Interviewer: The target is a DUF2249 domain-containing protein from Actinomycetes, and the binder is a nanobody.

The target sequence: MSGTDTPGGPEQVVDTREPGAASCAMLTNDAVDALGVGASFLLVADHDPIALRFMLDAERPGSTRWQPVEDGPQRWQVRITRVA

The starting nanobody: QVQLVESGGGLVQAGGSLRLSCAASGRTSSIRGIGWFRQAPGKEREFVAAIRLKSGSTYYADSVKGRFTISRDNAKNTVYLQMNSLKPEDTAVYYCAALVEVLDGSGIPVLDLYWGQGTQVTVSS

The predicted pose of the binder on its target:
């Protein structure tokens, strides 16, 4: 956790590598729904989440901004910000 | 700016094949990946397949695995979707989309999405 001395707590992490995740898209959509506009979370994956990005934008066009943080080959991390 | 033009749609009998093309132009060197989506009447747009252009890694929806193959021709800036063993439920408008890495005004890399206009695929029984 970072930002322990600020209101609102640290940036949330959504780790899609967890076993039993039936839909990474559902987890990610739920995480975006829980954000206020301007807030972000860190998505962690064991594969390049390009398919997830495409699925998310199909369902909610223009609602998120993606900043790559780590580009594999073992782990991918993307900061996802809700913009609408 | 990135522009995408889909082609190759049409009418085909069940069990048949079609090959869709997605030709990219503009700032194509910034394209990180290209994906295919489809939307049938009265349904939400759904993911079909994607390819990461640097590695060639491919991703498929469960409903098309084993029947559809995505590939690329780097020299032509074109991505293909080979659709085999077509079924009536594959009937839809097919869209390609490009995921493009750009720098924002502060120099931070972000991923933007650019969409084509779509091509109709109709599979008759």
């Amino acid at each position: 956790m970072s930002g322990t001395d600020t209101p609102g707590g640290p940036e949330q992490v959504v780790d899609t590598r967890e076993p039993g995740a039936a839909s990474c898209a559902m987890l990610t959509n739920d995480a975006v729904d829980a954000l206020g506009v301007g807030a972000s979370f860190l998505l962690v994956a064991d594969h390049d989440p390009i398919a997830l990005r495409f699925m998310l934008d199909a369902e909610r066009p223009g609602s998120t901004r993606w900043q790559p943080v780590e580009d594999g080959p073992q782990r991918w991390q993307v900061r996802i910000t809700r913009v609408a | 700016q990135v522009q995408l033009v889909e082609s190759g749609g049409g009418l085909v009998q069940a069990g048949g094949s079609l090959r869709l093309s997605c030709a990219a132009s503009g700032r194509t060197s910034s394209i990180r990946g290209i994906g295919w989506f489809r939307q049938a009447p009265g349904k939400e747009r759904e993911f079909v397949a994607a390819i990461r252009l640097k590695s060639g890694s491919t991703y498929y929806a469960d409903s098309v695995k084993g029947r559809f193959t995505i590939s690329r021709d780097n020299a032509k800036n074109t991505v293909y979707l080979q659709m085999n063993s077509l079924k009536p439920e594959d009937t839809a408008v097919y869209y390609c989309a490009a995921l493009v890495e750009v720098l924002d005004g502060s120099g931070i890399p972000v991923l933007d999405l650019y969409w084509g206009q779509g091509t109709q695929v109709t599979v008759s029984s």

Where do they meet?

Designer: The target offers a helix bearing Ile50, Arg53 and Phe54, strands carrying Arg65 to Pro68 and Asp71, and a loop with His47 and Asp48. All structures and changes in binding here are predictions, not measurements. Numbering runs sequentially along each chain, without an antibody scheme.

Interviewer: What do the binder edits Asp104Tyr and Ile108Ser do in CDR3?

Designer: Asp104 forms a salt bridge with target Arg65, and Ile108 rests against target Gln67. Predicted binding is about unchanged, so the start remains the running best. Tyr104 makes no lasting contact and Ser108 only grazes Gln67, suggesting that the original contacts are dispensable.

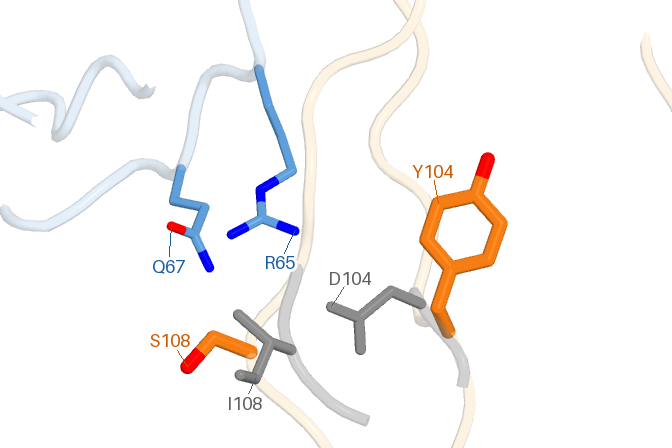
Asp104Tyr and Ile108Ser with target Arg65 and Gln67, showing old side chains in gray, new ones in orange and target residues in blue. The close-ups each come from a single predicted structure, whose polar contacts are dashed; a bond that most other predictions lack is treated as absent in the text.

Interviewer: What about Leu111Ile, further along CDR3?

Designer: Leu111 hydrogen-bonds through its backbone to target Arg53 and Trp66, and lies against Trp66 and Pro68. The variant comes out ahead in the prediction and becomes the running best. Ile111 retains the hydrogen bonds and Pro68 contact, though not the Trp66 packing. Its beta-branched side chain may favor the extended backbone that pairs with the target's strand.

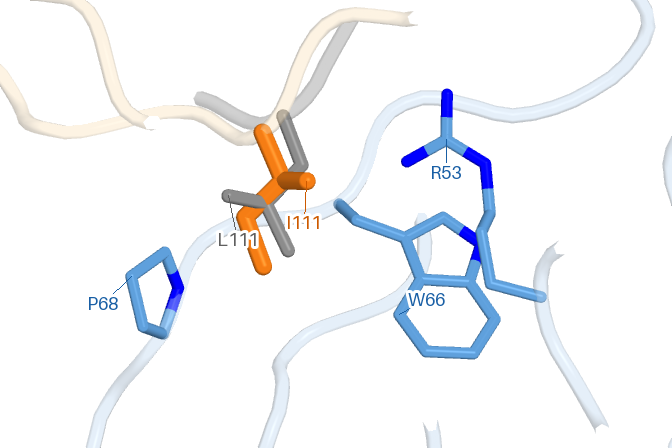
Leu111Ile with target Arg53, Trp66 and Pro68.

Interviewer: And Ser30Asn with Val110Ile?

Designer: Ser30 in CDR1 has no stable target contact, while Val110 in CDR3 leans on target Arg65. The pair is predicted to strengthen binding, and both carry forward. Asn30 also lacks a stable contact, and Ile110 brushes the target from Arg65 to Pro68. The larger side chain might cover that strand better, but such light contacts don't clearly explain the gain.

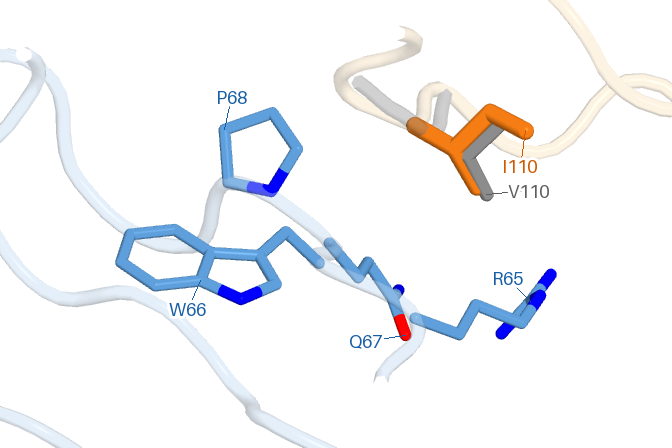
Val110Ile with target Arg65, Trp66, Gln67 and Pro68.

Interviewer: How does Ile51Val with Ile111Phe fare?

Designer: Ile51 in CDR2 skims target Ile50, while binder Ile111 holds target Arg53, Trp66 and Pro68. This variant falls far behind in the prediction, with no reliable binding arrangement. A phenyl ring may be too bulky beside the paired backbones, although Val51 could contribute.

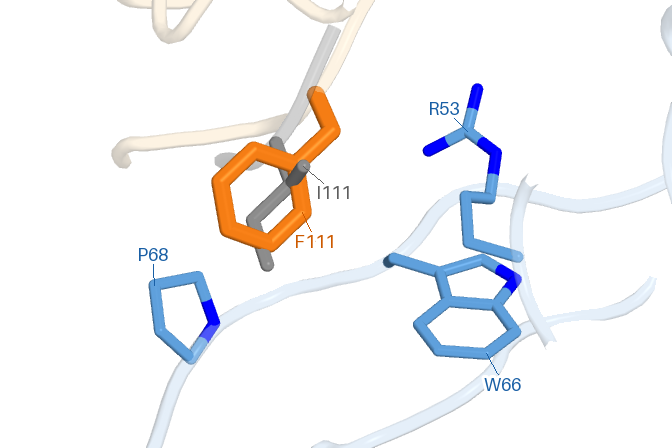
Ile111Phe with target Arg53, Trp66 and Pro68.

Interviewer: What happens with Ala50Arg and Tyr59Gln in CDR2?

Designer: Binder Ala50 sits against target Phe54, and binder Tyr59 against target Ala51. The edits are predicted to weaken binding greatly, leaving the nanobody's placement uncertain. Arginine probably fits poorly where a methyl group meets an aromatic ring, and glutamine gives up tyrosine's broad packing surface.

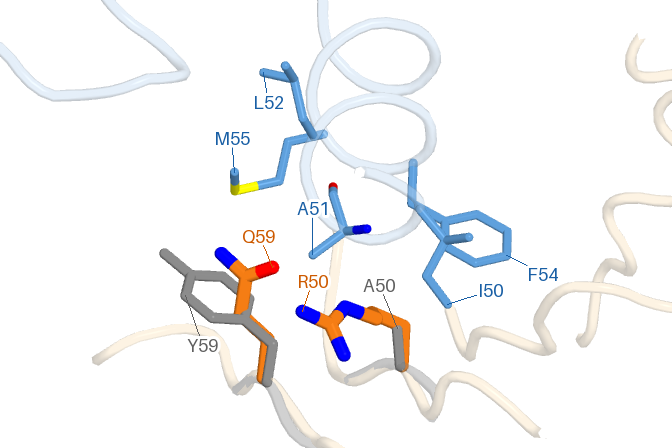
Ala50Arg and Tyr59Gln, overlaid on the earlier design's pose, with target Ala51, Phe54 and Met55.

Interviewer: And Arg32Tyr with Gly33Ala in CDR1?

Designer: Arg32 makes salt bridges to target Asp48 and Asp71, and Gly33 lightly meets target Ile50 and Phe54. The pair is predicted to diminish binding sharply. Tyr32 now lies on Ile50, and Ala33 on Ile50 and Phe54. Among other shifts, binder Phe47 leaves Phe54 and gains target Ala51. The added packing apparently cannot replace what is lost.

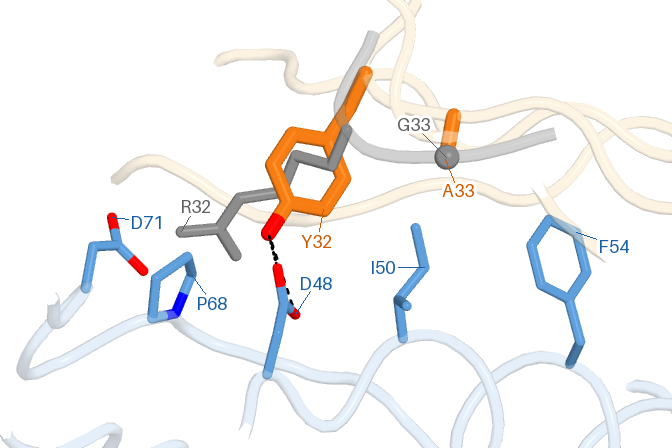
Arg32Tyr and Gly33Ala with target Asp48, Ile50, Phe54 and Asp71.

Interviewer: What does Arg32Tyr do alone?

Designer: It replaces the same arginine bridging target Asp48 and Asp71, and again comes out far behind in the prediction. Tyr32 rests on target Ile50, while binder Arg52 takes over both salt bridges. This edit suffices for the loss, which suggests that the aspartates are best reached by a positive charge from position 32.

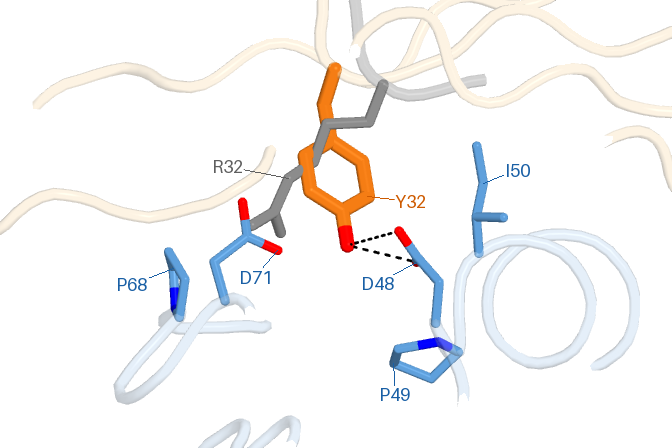
Arg32Tyr with target Asp48, Ile50 and Asp71.

Interviewer: How about Gly35Phe with Leu99Ile?

Designer: Gly35 in CDR1 just reaches target Phe54, and Leu99 in CDR3 nestles among target Ile50, Arg53 and Phe54. Binding is predicted to weaken severely, and no dependable complex emerges. The added ring may occupy space that Phe54 needs, while isoleucine's earlier branch could spoil the fit beside it.

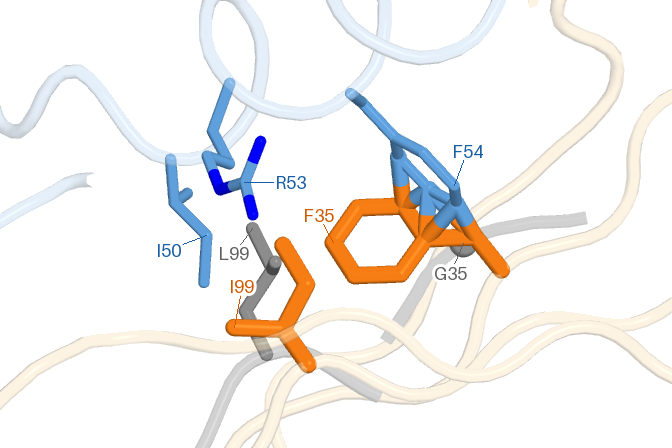
Gly35Phe and Leu99Ile with target Ile50, Arg53 and Phe54.

Interviewer: What follows from Ile51Trp and Arg52Lys in CDR2?

Designer: Ile51 grazes target Ile50. Arg52 lies along target His47, Asp48 and Ile50, hydrogen-bonding to the Asp48 backbone. The prediction puts this variant far behind. Trp51 still only grazes, while Lys52 forms a salt bridge with Asp48 and binder Arg32 loses its own. Lysine may compete for that aspartate, or tryptophan may distort the loop's base.

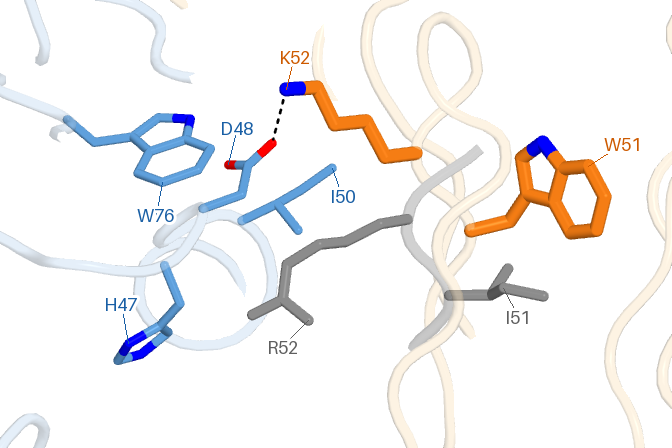
Ile51Trp and Arg52Lys with target His47, Asp48 and Ile50.

Interviewer: And Glu101Asn with Asp104Val in CDR3?

Designer: Glu101 sits near the likewise negative target Asp71, and Asp104 pairs with target Arg65. Together the edits are predicted to boost binding, giving a new running best. Asn101 has no persistent contact, Val104 only brushes Arg65, and binder Ile108 stops packing against target Gln67. Relief of charge repulsion plausibly outweighs those losses, though neither edit is isolated.

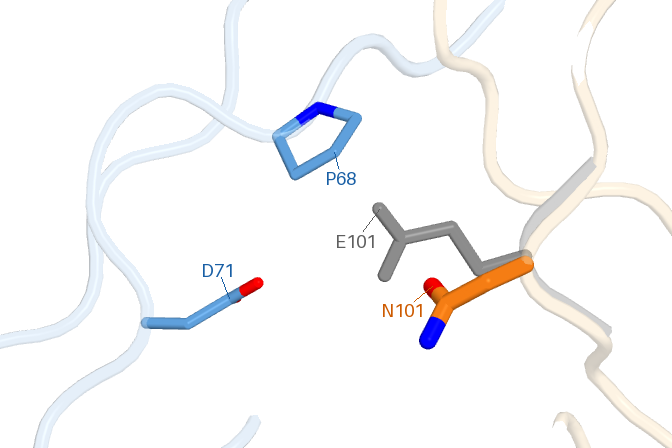
Glu101Asn with target Pro68 and Asp71.

Interviewer: Where do Arg32Lys and Leu99Asp lead?

Designer: Arg32 bridges target Asp48 and Asp71, while Leu99 contacts target Ile50, Arg53 and Phe54. The variant lands far behind in the prediction, without a trustworthy placement. Burying aspartate against hydrophobic residues is probably costly, and lysine keeps the charge but may not span both acids as arginine does.

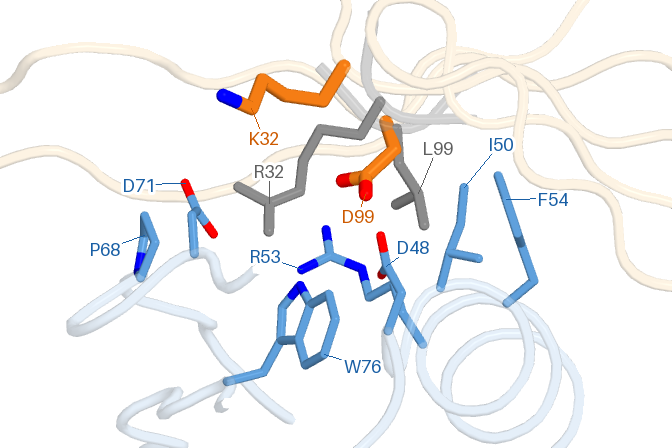
Arg32Lys and Leu99Asp with target Asp48, Ile50, Arg53, Phe54 and Asp71.

Interviewer: What about Pro109Tyr and Asp112Tyr in CDR3?

Designer: Pro109 rests on target Pro68, and Asp112 has slight contact with target Arg53. These edits are predicted to diminish binding greatly, and the new contacts are unresolved. Losing proline's rigidity while adding bulky rings could disturb the segment that pairs with the target strand.

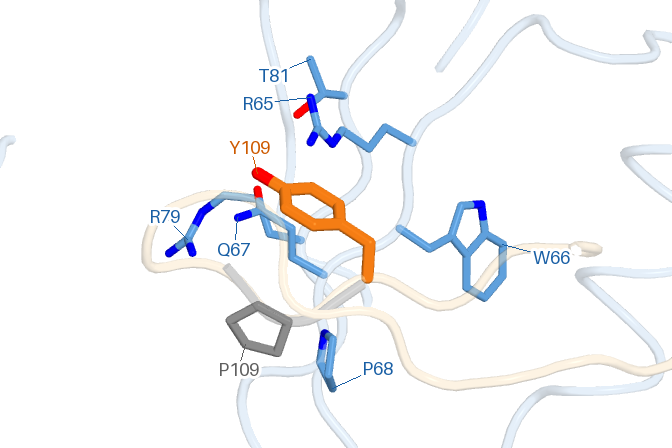
Pro109Tyr, overlaid on the earlier design's pose, with target Arg65, Trp66, Gln67 and Pro68.

Interviewer: How does Arg32His with Tyr59Met compare?

Designer: Arg32 pairs with the target's Asp48 and Asp71, and Tyr59 covers its Ala51 and Met55. Predicted binding weakens markedly, with no convincing docked arrangement. Histidine is shorter and mostly neutral, so it probably cannot sustain the salt bridges. Methionine's share of the loss is unknown.

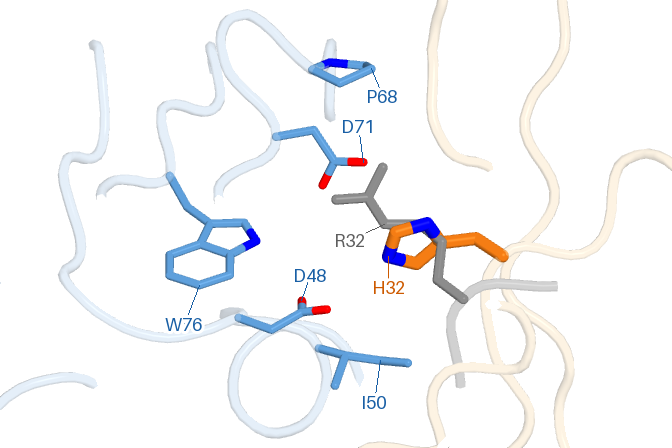
Arg32His with target Asp48, Ile50 and Asp71.

Interviewer: And Ile51Phe with Leu99Asn?

Designer: Ile51 skims target Ile50, and Leu99 fits against target Ile50, Arg53 and Phe54. This variant comes out far behind in the prediction. Both new residues keep those contacts, and binder Leu113 gains target Arg53, so contacts alone don't explain it. A polar amide may be poorly satisfied in this greasy spot, or Phe51 may strain the nanobody.

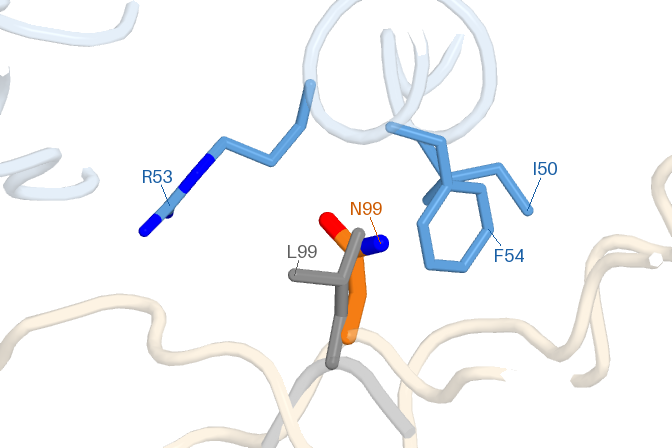
Leu99Asn with target Ile50, Arg53 and Phe54.

Interviewer: What do Gly35Asp and Ile110Asp do?

Designer: Gly35 lies at the edge of target Phe54, and Ile110 leans on target Arg65 in the running best. The pair is predicted to weaken binding drastically, and the complex is poorly defined. Asp110 could in principle pair with Arg65, but lost packing there or a buried charge beside Phe54 may cost more.

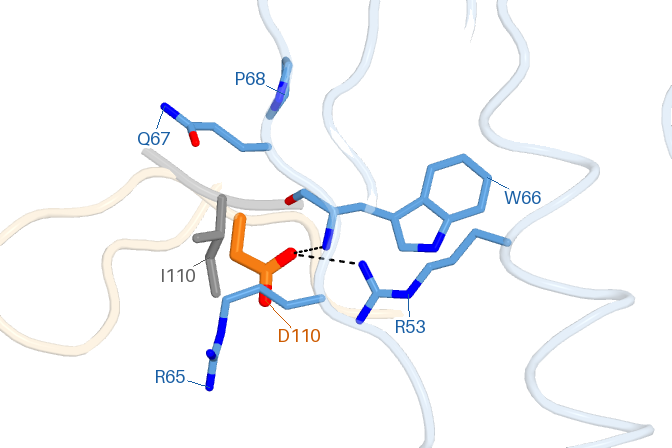
Ile110Asp with target Arg53, Arg65, Trp66, Gln67 and Pro68.

Interviewer: What about Arg52Gln by itself?

Designer: Arg52 contacts target His47, Asp48 and Ile50, with a hydrogen bond to the Asp48 backbone. The variant comes out roughly level in the prediction, so the running best stands. Gln52 still lies against Asp48 and Ile50, while binder Tyr59 trades target Met55 for Ile50. Neither the charge nor that hydrogen bond seems essential here.

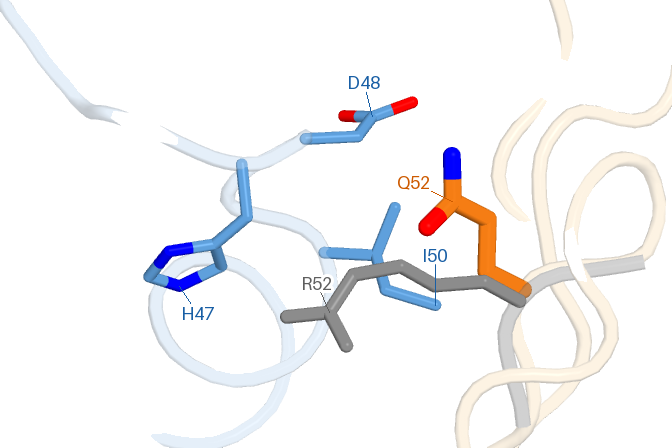
Arg52Gln with target His47, Asp48 and Ile50.

Interviewer: And Gly33Ser with Asp112Asn?

Designer: Gly33 lightly touches target Ile50 and Phe54, as Asp112 does target Arg53. Binding is predicted to diminish steeply, with no reliable structure to inspect. Serine may crowd the helix or alter CDR1's shape, while asparagine could remove an attraction to Arg53.

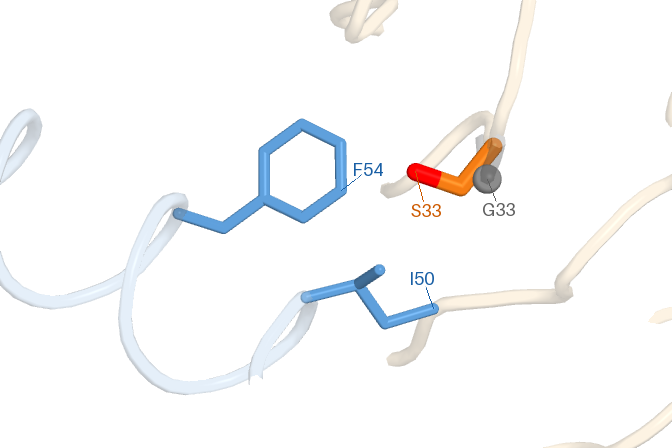
Gly33Ser with target Ile50 and Phe54.

Interviewer: Which design is best overall?

Designer: The one carrying Ser30Asn, Glu101Asn, Asp104Val, Val110Ile and Leu111Ile. It comes out far ahead of the start in the prediction, with moderate confidence in its modelled interface.

Its sequence: QVQLVESGGGLVQAGGSLRLSCAASGRTSNIRGIGWFRQAPGKEREFVAAIRLKSGSTYYADSVKGRFTISRDNAKNTVYLQMNSLKPEDTAVYYCAALVNVLVGSGIPIIDLYWGQGTQVTVSS

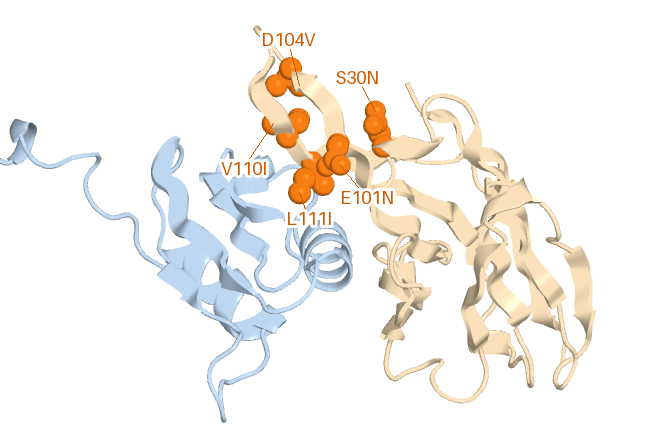
The final complex, with the target pale blue, the binder pale orange and side chains that differ from the start as orange spheres.

Interviewer: So what does this target want from a binder?

Designer: The predictions favor a hydrophobic cradle for target Phe54, built from binder Ala50, Leu99, Leu113 and framework Phe37 and Phe47, with Tyr59 covering the neighboring helix surface. They favor arginine at binder position 32 to reach target Asp48 and Asp71, and probably a neutral residue at 101. Along the target strand, they favor binder Pro109, Ile110 and especially Ile111, whose backbone supplies hydrogen bonds. Binder position 52 accepts glutamine, and the salt bridge from 104 appears optional.

The clearest thing to avoid is trading binder Arg32 for tyrosine. With less certainty, because the edits come in pairs, the predictions also disfavor enlarging the binder's Gly33, Gly35 or Ala50, replacing Leu99 or Asp112, putting an acid at 110, and placing aromatic rings at 51, 109 or 111.